Shaping a minibinder against the endonuclease VapC

The surface our binder covered on VapC, a tRNA(fMet)-specific endonuclease from Thermaceae, was a largely nonpolar helical patch, bordered by loops that offered lysines and exposed backbone. The binder, an 80-residue miniprotein, met it mainly through its second helix and the acidic loop that followed, with its third and fourth helices at the edges.

The target sequence was: MKIVLDTNVLIAALLKKGKAYRLVVTFGLEKERFEIVTAIEQLNELKRVLREKFPGVLSPQEIGHFISLFRQAAILVRPTQGVKASPDPDDDIILAIAVASKADYLVSGDKNHLLQLKKINSTKIVSLSWLLKKIAPYGR

The starting binder was: SREELRRRFLAISREFGVSFRRLSALAQFLLYGGPDADLSDYFDDDDERERRIVAALRRLFRATGASADEFRALVREELQ

This is the structural model for those sequences.
């Protein structure tokens, strides 16, 4: 099962040990319940946003450590060019990764844009709660 | 003003018993997500305490008119 994690899901996982942390770190990276798909463009965006928009949350060393772990665990793809299905260009990168990889799911908490789209090609766009219930129906 | 922003922000930290570091991370996520951001699916569900903290932060930013850049400057000052 191949899953694209929206950049905001990755950020949230680093801020607090909640749903995003359980999905990304516990079930994705540690327990390997699904295959994570990403691209260099997403990793660069994540690094930039954490440095510029979230001062004092993580050190440069902590950011670099997470990026390294995430890159090693994930499948890297080249995003499909010309995907424009959202008013937000950052969403188009994530959608392009999902298209290129033929991911089963794209996980987002964005109720206003990505979740309203519901799907792109064969990829279903789902909430964190929905996916957690699918991969860990008994909290494990 | 930045002094008013700092005072109100620290008051929220005291009221809810949340550390400056954790509260600032949540506030920065709110500002990054914009005015319509819904945080409930990212963290610990429908926790009433968290919902009240988020509401207090939204009231703070509305009342002060603080930009994301102004809040980040406050965070940098407090970490020195």
């Amino acid at each position: 099962m191949k899953i694209v994690l929206d950049t905001n899901v990755l950020i949230a996982a680093l801020l607090k040990k909640g749903k995003a942390y359980r999905l990304v770190v516990t079930f994705g990276l540690e327990k390997e319940r699904f295959e994570i798909v990403t691209a260099i463009e997403q990793l660069n965006e994540l690094k930039r946003v954490l440095r510029e928009k979230f001062p004092g949350v993580l050190s440069p060393q902590e950011i670099g450590h997470f990026i390294s772990l995430f890159r090693q665990a994930a499948i890297l793809v080249r995003p499909t060019q010309g995907v424009k299905a959202s008013p937000d260009p950052d969403d188009d990168i994530i959608l392009a990764i999902a298209v290129a990889s033929k991911a089963d799911y794209l996980v987002s908490g964005d109720k206003n844009h990505l979740l309203q789209l519901k799907k792109i090609n064969s990829t279903k766009i789902v909430s964190l709660s929905w996916l957690l219930k699918k991969i860990a129906p008994y909290g494990r | 003003s930045r002094e008013e922003l700092r005072r109100r922000f620290l008051a929220i930290s005291r009221e809810f018993g949340v550390s400056f570091r954790r509260l600032s991370a949540l506030a920065q996520f709110l500002l990054y997500g914009g005015p319509d951001a819904d945080l409930s699916d990212y963290f610990d569900d429908d926790d009433e305490r968290e919902r009240r903290i988020v509401a207090a932060l939204r009231r703070l930013f509305r009342a002060t008119g603080a930009s994301a850049d102004e809040f980040r400057a406050l965070v940098r000052e407090e970490l020195q």

All structures and binding effects here were model predictions, and experiments might show something different. Each candidate was made by swapping residues in the best binder so far, the incumbent.

We began with Arg22→Tyr, Ala25→Val, Tyr42→Leu and Arg76→Met, and computed binding went down. In the binder's loop, Tyr42 had lain against the target's Asn8, Val9, Ala12, Gly109 and Leu128, its backbone hydrogen bonded to that of Lys19 and Ala20. Leucine gave up those bonds and sat against the target's Ala12, Leu15 and Lys16. The other swapped positions kept or added contacts, so the lost ring was the likeliest cause.

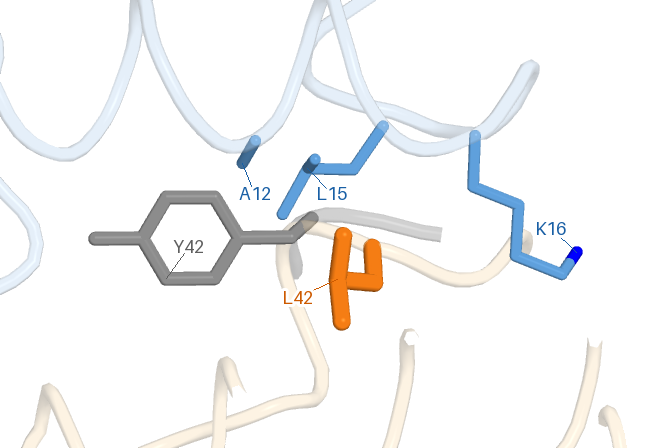
Tyr42→Leu is shown with the old binder laid onto the new pose, the old side chain gray, the new one orange, and the target's Ala12, Leu15 and Lys16 blue. In every panel, a dashed line is a polar contact in that particular model; a bond that most other predictions lack is treated as absent in the text.

Gln28→Val, alone, gave a poorer predicted binder. From the second helix, glutamine had rested on the target's Phe54 and Pro55 and hydrogen bonded to the Pro55 backbone. Valine reached only Phe54, presumably being too short to span both, and its side chain could form no hydrogen bond.

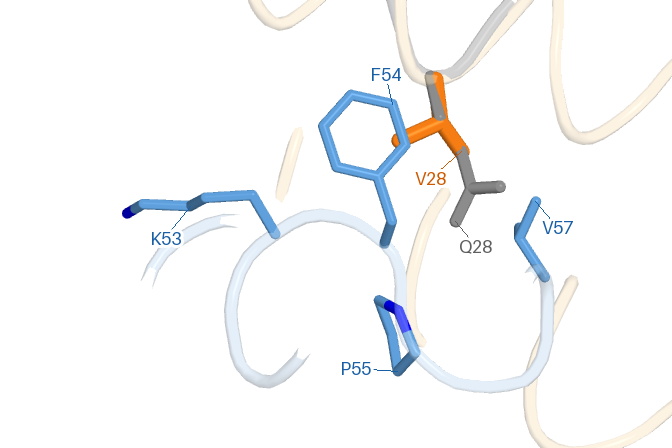
Gln28→Val appears beside the target's Lys53, Phe54, Pro55 and Val57.

A candidate combining Gln28→Trp, Tyr32→Phe, Ser40→Phe and Leu79→Glu was expected to be a far weaker binder. The original residues at 28, 32 and 79 had all touched the target's stretch from Lys53 to Gly56. The new complex could not be modelled reliably, so there were no contacts to explain the loss.

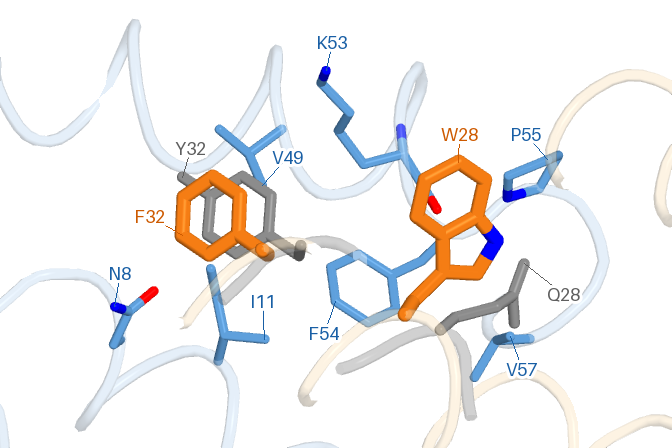
Gln28→Trp and Tyr32→Phe are drawn with target residues including Ile11, Phe54 and Pro55.

With Gln28→Ile and Tyr42→Ser, computed binding went down sharply. Isoleucine, like valine, held the target's Phe54 but let go of Pro55. Serine only grazed the site that tyrosine had filled, and the binder's Phe43 came away from the target's Ala12. Loosening the helix and the loop together probably explained the size of the drop.

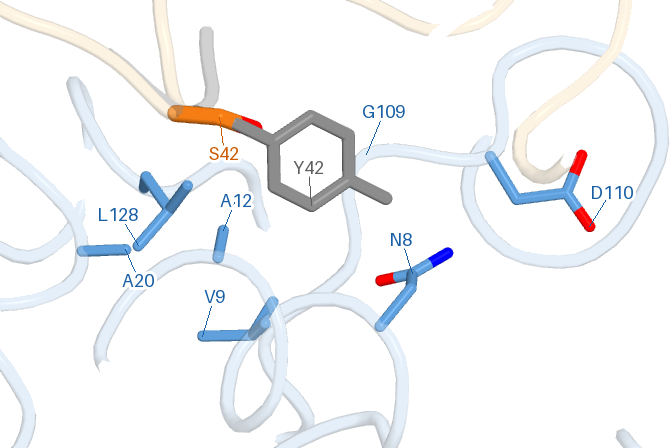
Tyr42→Ser is seen among the target's Asn8, Val9, Ala12, Gly109 and Leu128.

The pair Tyr32→Asn and Ser40→Phe was predicted to be deleterious. Tyr32, on the second helix, had spread across the target's Asn8, Ile11, Val49, Lys53 and Phe54. Asparagine hydrogen bonded to Asn8 but otherwise met only Phe54. Binder position 40 hardly engaged the target in either form, which pointed to lost nonpolar coverage at 32.

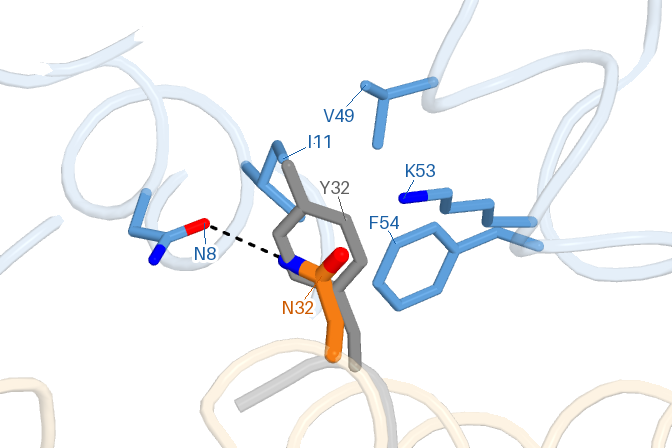
Tyr32→Asn is shown with the target's Asn8, Ile11, Val49, Lys53 and Phe54.

Pro35→Ile, alone, gave a better predicted binder, which became the incumbent. Neither residue at this loop position made lasting contact with the target, so the contacts did not explain the gain. Proline restricts the backbone, and removing it may have let the loop settle more comfortably.

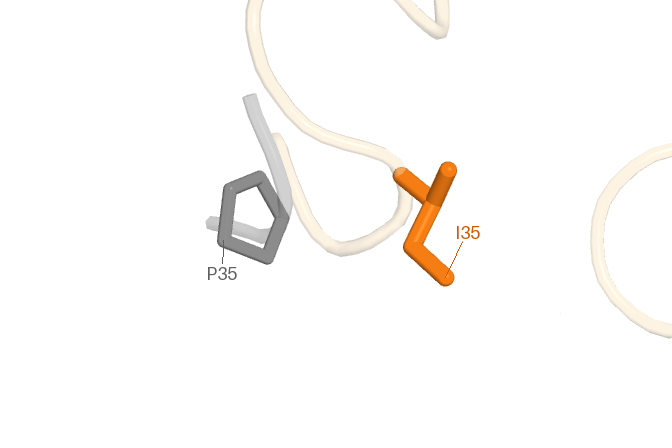
Pro35→Ile is shown with no target residue near enough to draw.

On that background, Gln28→Arg sent computed binding far down. Arginine still lay against the target's Phe54 and Pro55 but lacked glutamine's hydrogen bond. The binder's Val75 also left Pro55, and its Asp41 lost a salt bridge to the target's Lys19. A positive charge may have been unwelcome on this nonpolar spot near the target's Lys53.

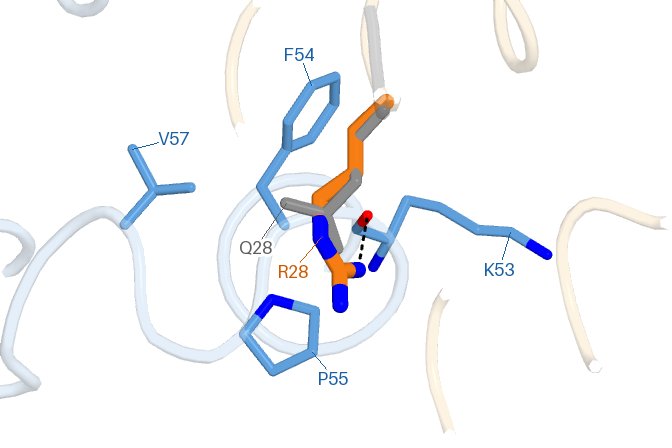
Gln28→Arg appears with the target's Lys53, Phe54, Pro55 and Val57.

In the fourth helix, Val75→Tyr was predicted to be strongly deleterious. Valine had touched the target's Pro55, whereas tyrosine met Gly56 and hydrogen bonded to its backbone. Meanwhile the binder's Gln28 lost its hold on Pro55, and its Arg21 lost a salt bridge to the target's Glu62. The larger ring seemed to make its new bond at its neighbours' expense.

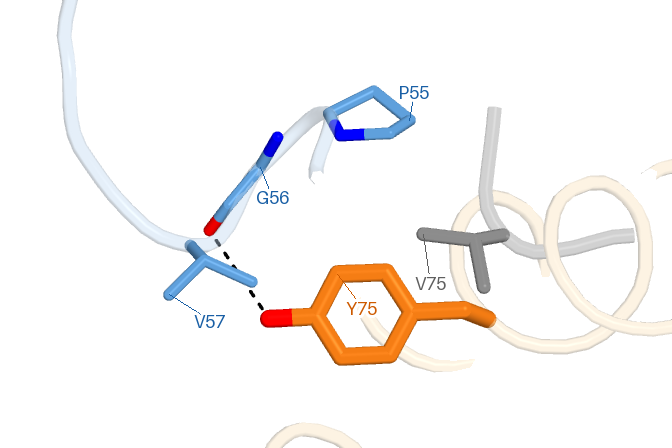
Val75→Tyr is drawn beside the target's Pro55, Gly56 and Val57.

Arg21→Leu with Gln28→Arg made a much poorer predicted binder. From the second helix, Arg21 had hydrogen bonded to the backbone of the target's Gly56 and Val57 and paired with Glu62, and leucine replaced none of this. Arginine at 28 did bond to the target's Pro55 backbone this time, so that bond was evidently not enough to rescue the pair.

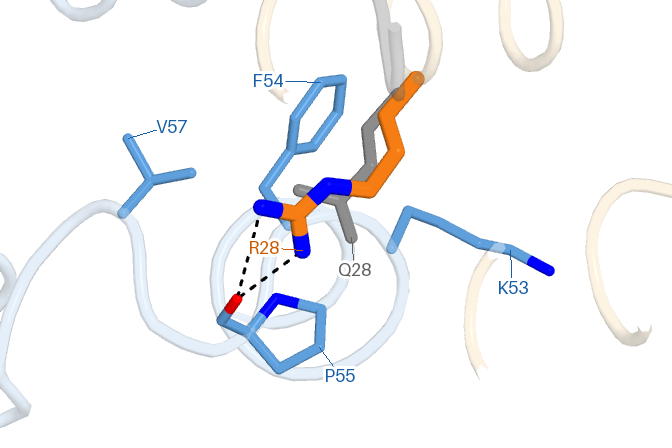
The Gln28→Arg swap of this pair is shown near the target's Phe54, Pro55 and Val57.

Arg22→Ile with Gln28→Phe was predicted to be neutral, and the incumbent stayed. Binder position 22 had no stable contact before or after. Phenylalanine covered the target's Phe54, Pro55 and Val57, but glutamine's hydrogen bond went, as did links from the binder's Arg21 to the target's Gly56 and Glu62. Added nonpolar contact may have balanced the polar losses.

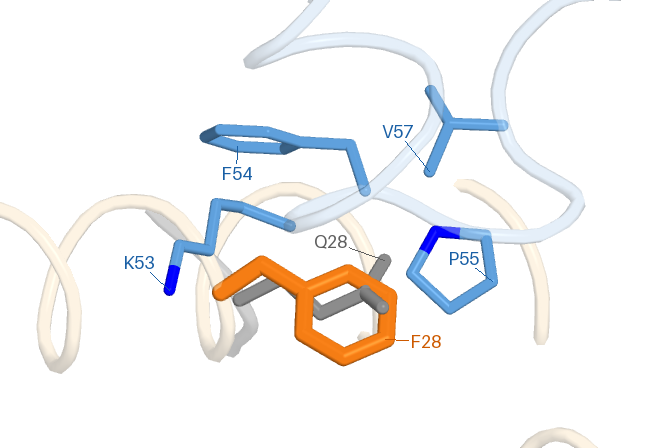
Gln28→Phe is seen with the target's Lys53, Phe54, Pro55 and Val57.

After Asp41→Gly, Asp45→Glu, Arg72→Tyr and Arg76→Lys, computed binding went down. Both loop aspartates had formed salt bridges with the target's Lys19, and Asp41 had also hydrogen bonded to Ser129 and to the backbone of Leu128 and Ser129. Their replacements merely brushed the surface. In the fourth helix, position 72 lost the target's Pro55 and position 76 a bond to its Glu52. The loop losses looked the more serious, though no swap was isolated.

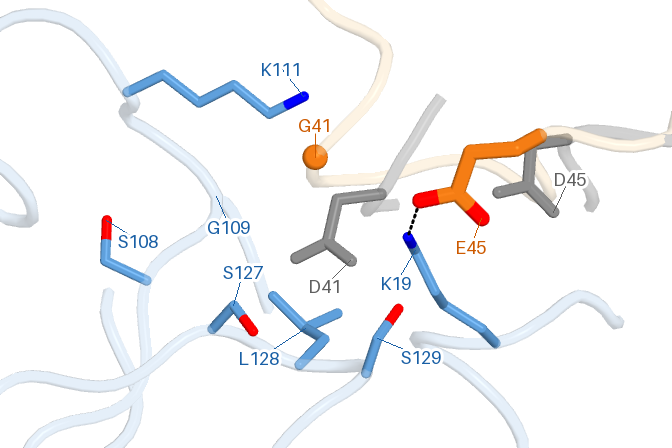
Asp41→Gly and Asp45→Glu appear with target residues including Lys19, Leu128 and Ser129.

The candidate carrying Leu5→Glu, Arg21→Glu, Gln28→Arg and Tyr42→Phe was expected to be a much weaker binder. Position 5 lay off the interface, and glutamate at 21 lost all of arginine's contacts. Phenylalanine filled tyrosine's site, though without the backbone bonds to the target's Lys19 and Ala20. Arginine at 28, again lacking the bond to the target's Pro55, had already caused a large predicted loss by itself.

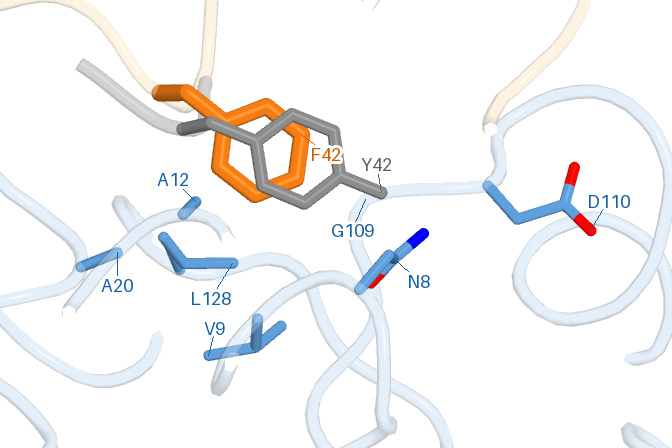
Tyr42→Phe is drawn among the target's Asn8, Val9, Ala12, Gly109 and Leu128.

Together, Asp41→Ala, Tyr42→Phe, Glu50→Ala and Arg72→Met were predicted to be deleterious. Here phenylalanine reproduced tyrosine's contacts, backbone bonds included, and methionine stayed against the target's Lys53 and Pro55. The alanines, however, removed Asp41's polar network and Glu50's salt bridge to the target's Lys16, making the missing acids the more plausible cause.

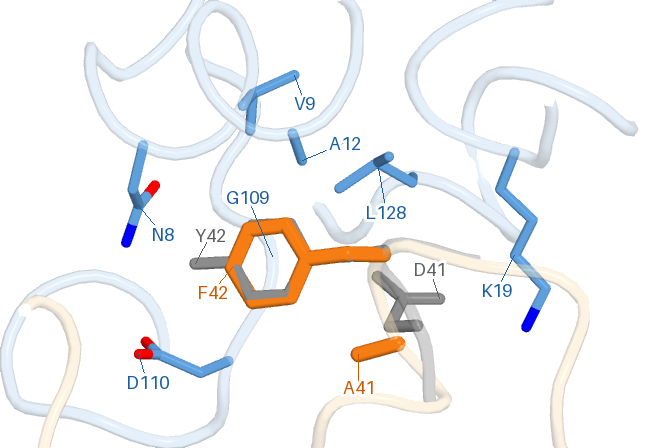
Tyr42→Phe and Asp41→Ala are shown near the target's Val9, Ala12, Lys19, Gly109 and Leu128.

Arg21→Phe, Asp41→Asn, Tyr42→His and Leu79→Asn produced a poorer predicted binder. The new residues at 21 and 79 scarcely reached the target's Gly56, and histidine kept only part of tyrosine's footprint. Asparagine at 41 left the target's Lys19, Leu128 and Ser129 for Gly109. Since it resembles aspartate in shape, that shift suggested that charge had held Asp41 in place.

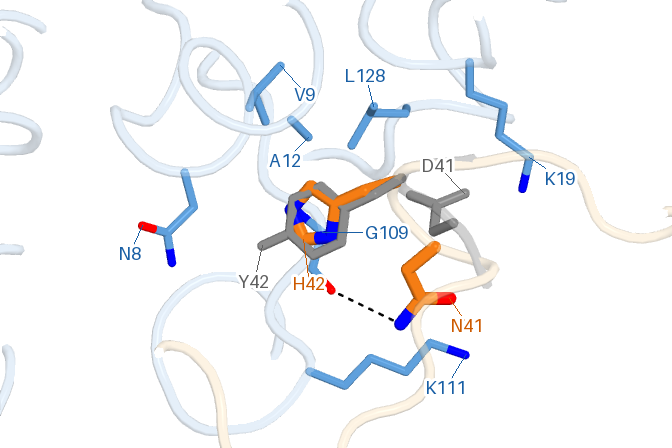
Tyr42→His and Asp41→Asn appear beside the target's Val9, Ala12, Lys19, Gly109 and Leu128.

With Gln28→Leu and Gly33→Met, computed binding went up, and both swaps joined Ile35 in a new incumbent. Leucine touched the target's Phe54 and Pro55 without a hydrogen bond, while methionine reached Asn8 from a helical position that had made no steady contact. The binder's Tyr32 also gained a hydrogen bond to that Asn8 and contact with the target's Ile11. Fuller packing, or replacing a helix-weakening glycine, could have helped, but the two swaps had to share the credit.

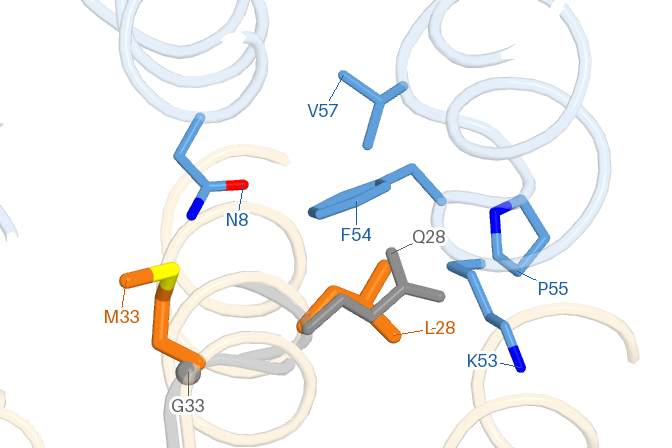
Gln28→Leu and Gly33→Met are drawn with the target's Asn8, Phe54 and Pro55.

Tyr32→Ile with Phe43→Glu left computed binding about level, and neither was kept. Isoleucine lost the target's Asn8 and Val49 but held Ile11, Lys53 and Phe54, more of the patch than asparagine had managed. Glutamate at 43 gave up the target's Ala12 and Lys16 while still bonding to Lys19 through the backbone. Neither ring appeared indispensable.

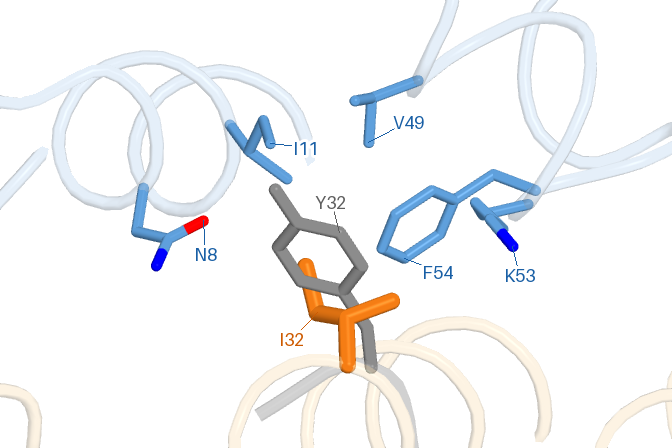
Tyr32→Ile is seen beside the target's Asn8, Ile11, Val49, Lys53 and Phe54.

The set Tyr32→His, Asp38→Glu, Asp41→Met and Arg76→Asn was predicted to be neutral, so the incumbent remained. Histidine hydrogen bonded to the target's Asn8 and Lys53, glutamate traded a salt bridge with Lys111 for contact with Asp110, and asparagine stayed on Pro55. Methionine abandoned Asp41's network and lay across the target's Asn8, Val9, Ala12, Gly109 and Asp110, partly taking over from the binder's Tyr42. That new packing may have compensated in a way the smaller replacements at 41 could not.

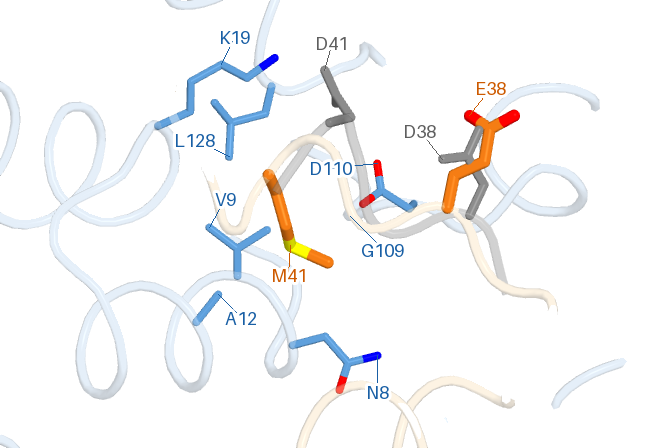
Asp41→Met and Asp38→Glu are shown with target residues including Val9, Lys19, Gly109 and Asp110.

A candidate with Phe9→Ala, Ser24→Ala, Ala27→Gly and Glu50→Thr was expected to be a stronger binder and became the incumbent. The first three positions had no persistent target contact. Threonine, in the third helix, leaned on the target's Lys16 where glutamate had formed a salt bridge. Elsewhere, the binder's Ala25 gained the target's Leu15, and the binder's Asp44 met the target's Gly18 and bonded to its Lys19 backbone. The binder may have reseated itself, but the contacts singled out no swap.

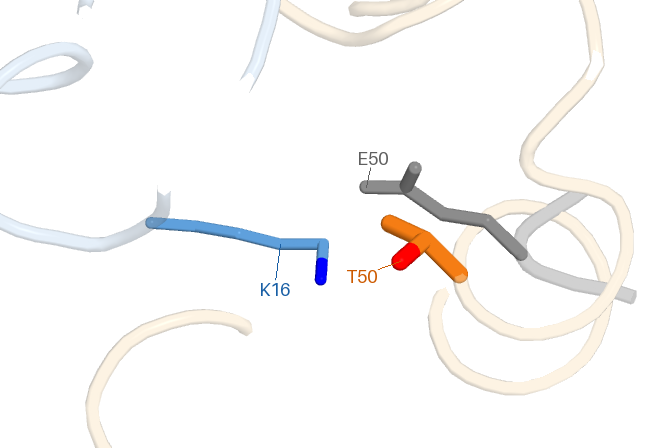
Glu50→Thr appears next to the target's Lys16.

Phe29→Val, Asp47→Trp, Thr50→Glu and Arg76→Leu drove computed binding steeply down. From the second helix, Phe29 had nestled among the target's Ile11, Ala12, Leu15 and Phe54, and valine reached only Leu15 and Phe54. Tryptophan erased Asp47's salt bridge to the target's Lys16, although glutamate at 50 restored its own, and leucine remained on Pro55. The binder's Asp44 also lost its grip. A partly emptied hydrophobic site and a loosened loop probably both contributed.

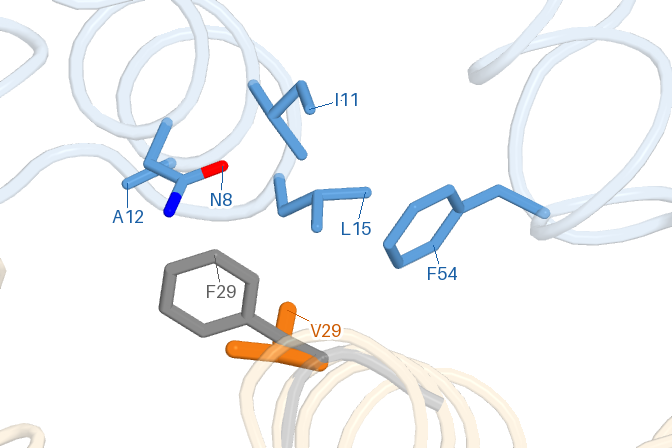
Phe29→Val is drawn among the target's Asn8, Ile11, Ala12, Leu15 and Phe54.

The best design overall therefore carried Phe9→Ala, Ser24→Ala, Ala27→Gly, Gln28→Leu, Gly33→Met, Pro35→Ile and Glu50→Thr. It was a far better predicted binder than the start, with a confidently modelled interface.

Its sequence was: SREELRRRALAISREFGVSFRRLAALGLFLLYMGIDADLSDYFDDDDERTRRIVAALRRLFRATGASADEFRALVREELQ

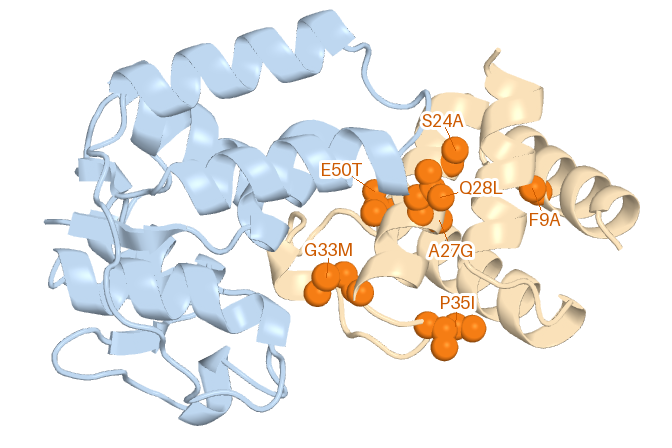
The whole final complex shows the target in pale blue and the binder in pale orange, with side chains that differ from the start as orange spheres.

So what did this target want? The predictions favored a hydrophobic face on the binder's second helix, laid over the target's Ile11, Leu15 and Phe54. That meant phenylalanine at 29, a sizeable side chain such as tyrosine at 32, and leucine at 28 together with methionine at 33. In the loop, they favored isoleucine over proline at 35, a large aromatic ring at 42, and aspartate at 41, where methionine was tolerated in one combination. Around this core, the best design set loop acids against the target's Lys16, Lys19, Arg22 and Lys111, and kept its own Arg21 bonded to the target's Gly56 backbone.

The clearest things to avoid, each tested alone, were arginine or valine at binder position 28 and tyrosine at 75. Less certainly, because those swaps came in groups, the predictions also disfavored removing Arg21, shrinking Phe29 or Tyr42, putting asparagine at 32, and giving up Asp41's bonds without substantial packing in return.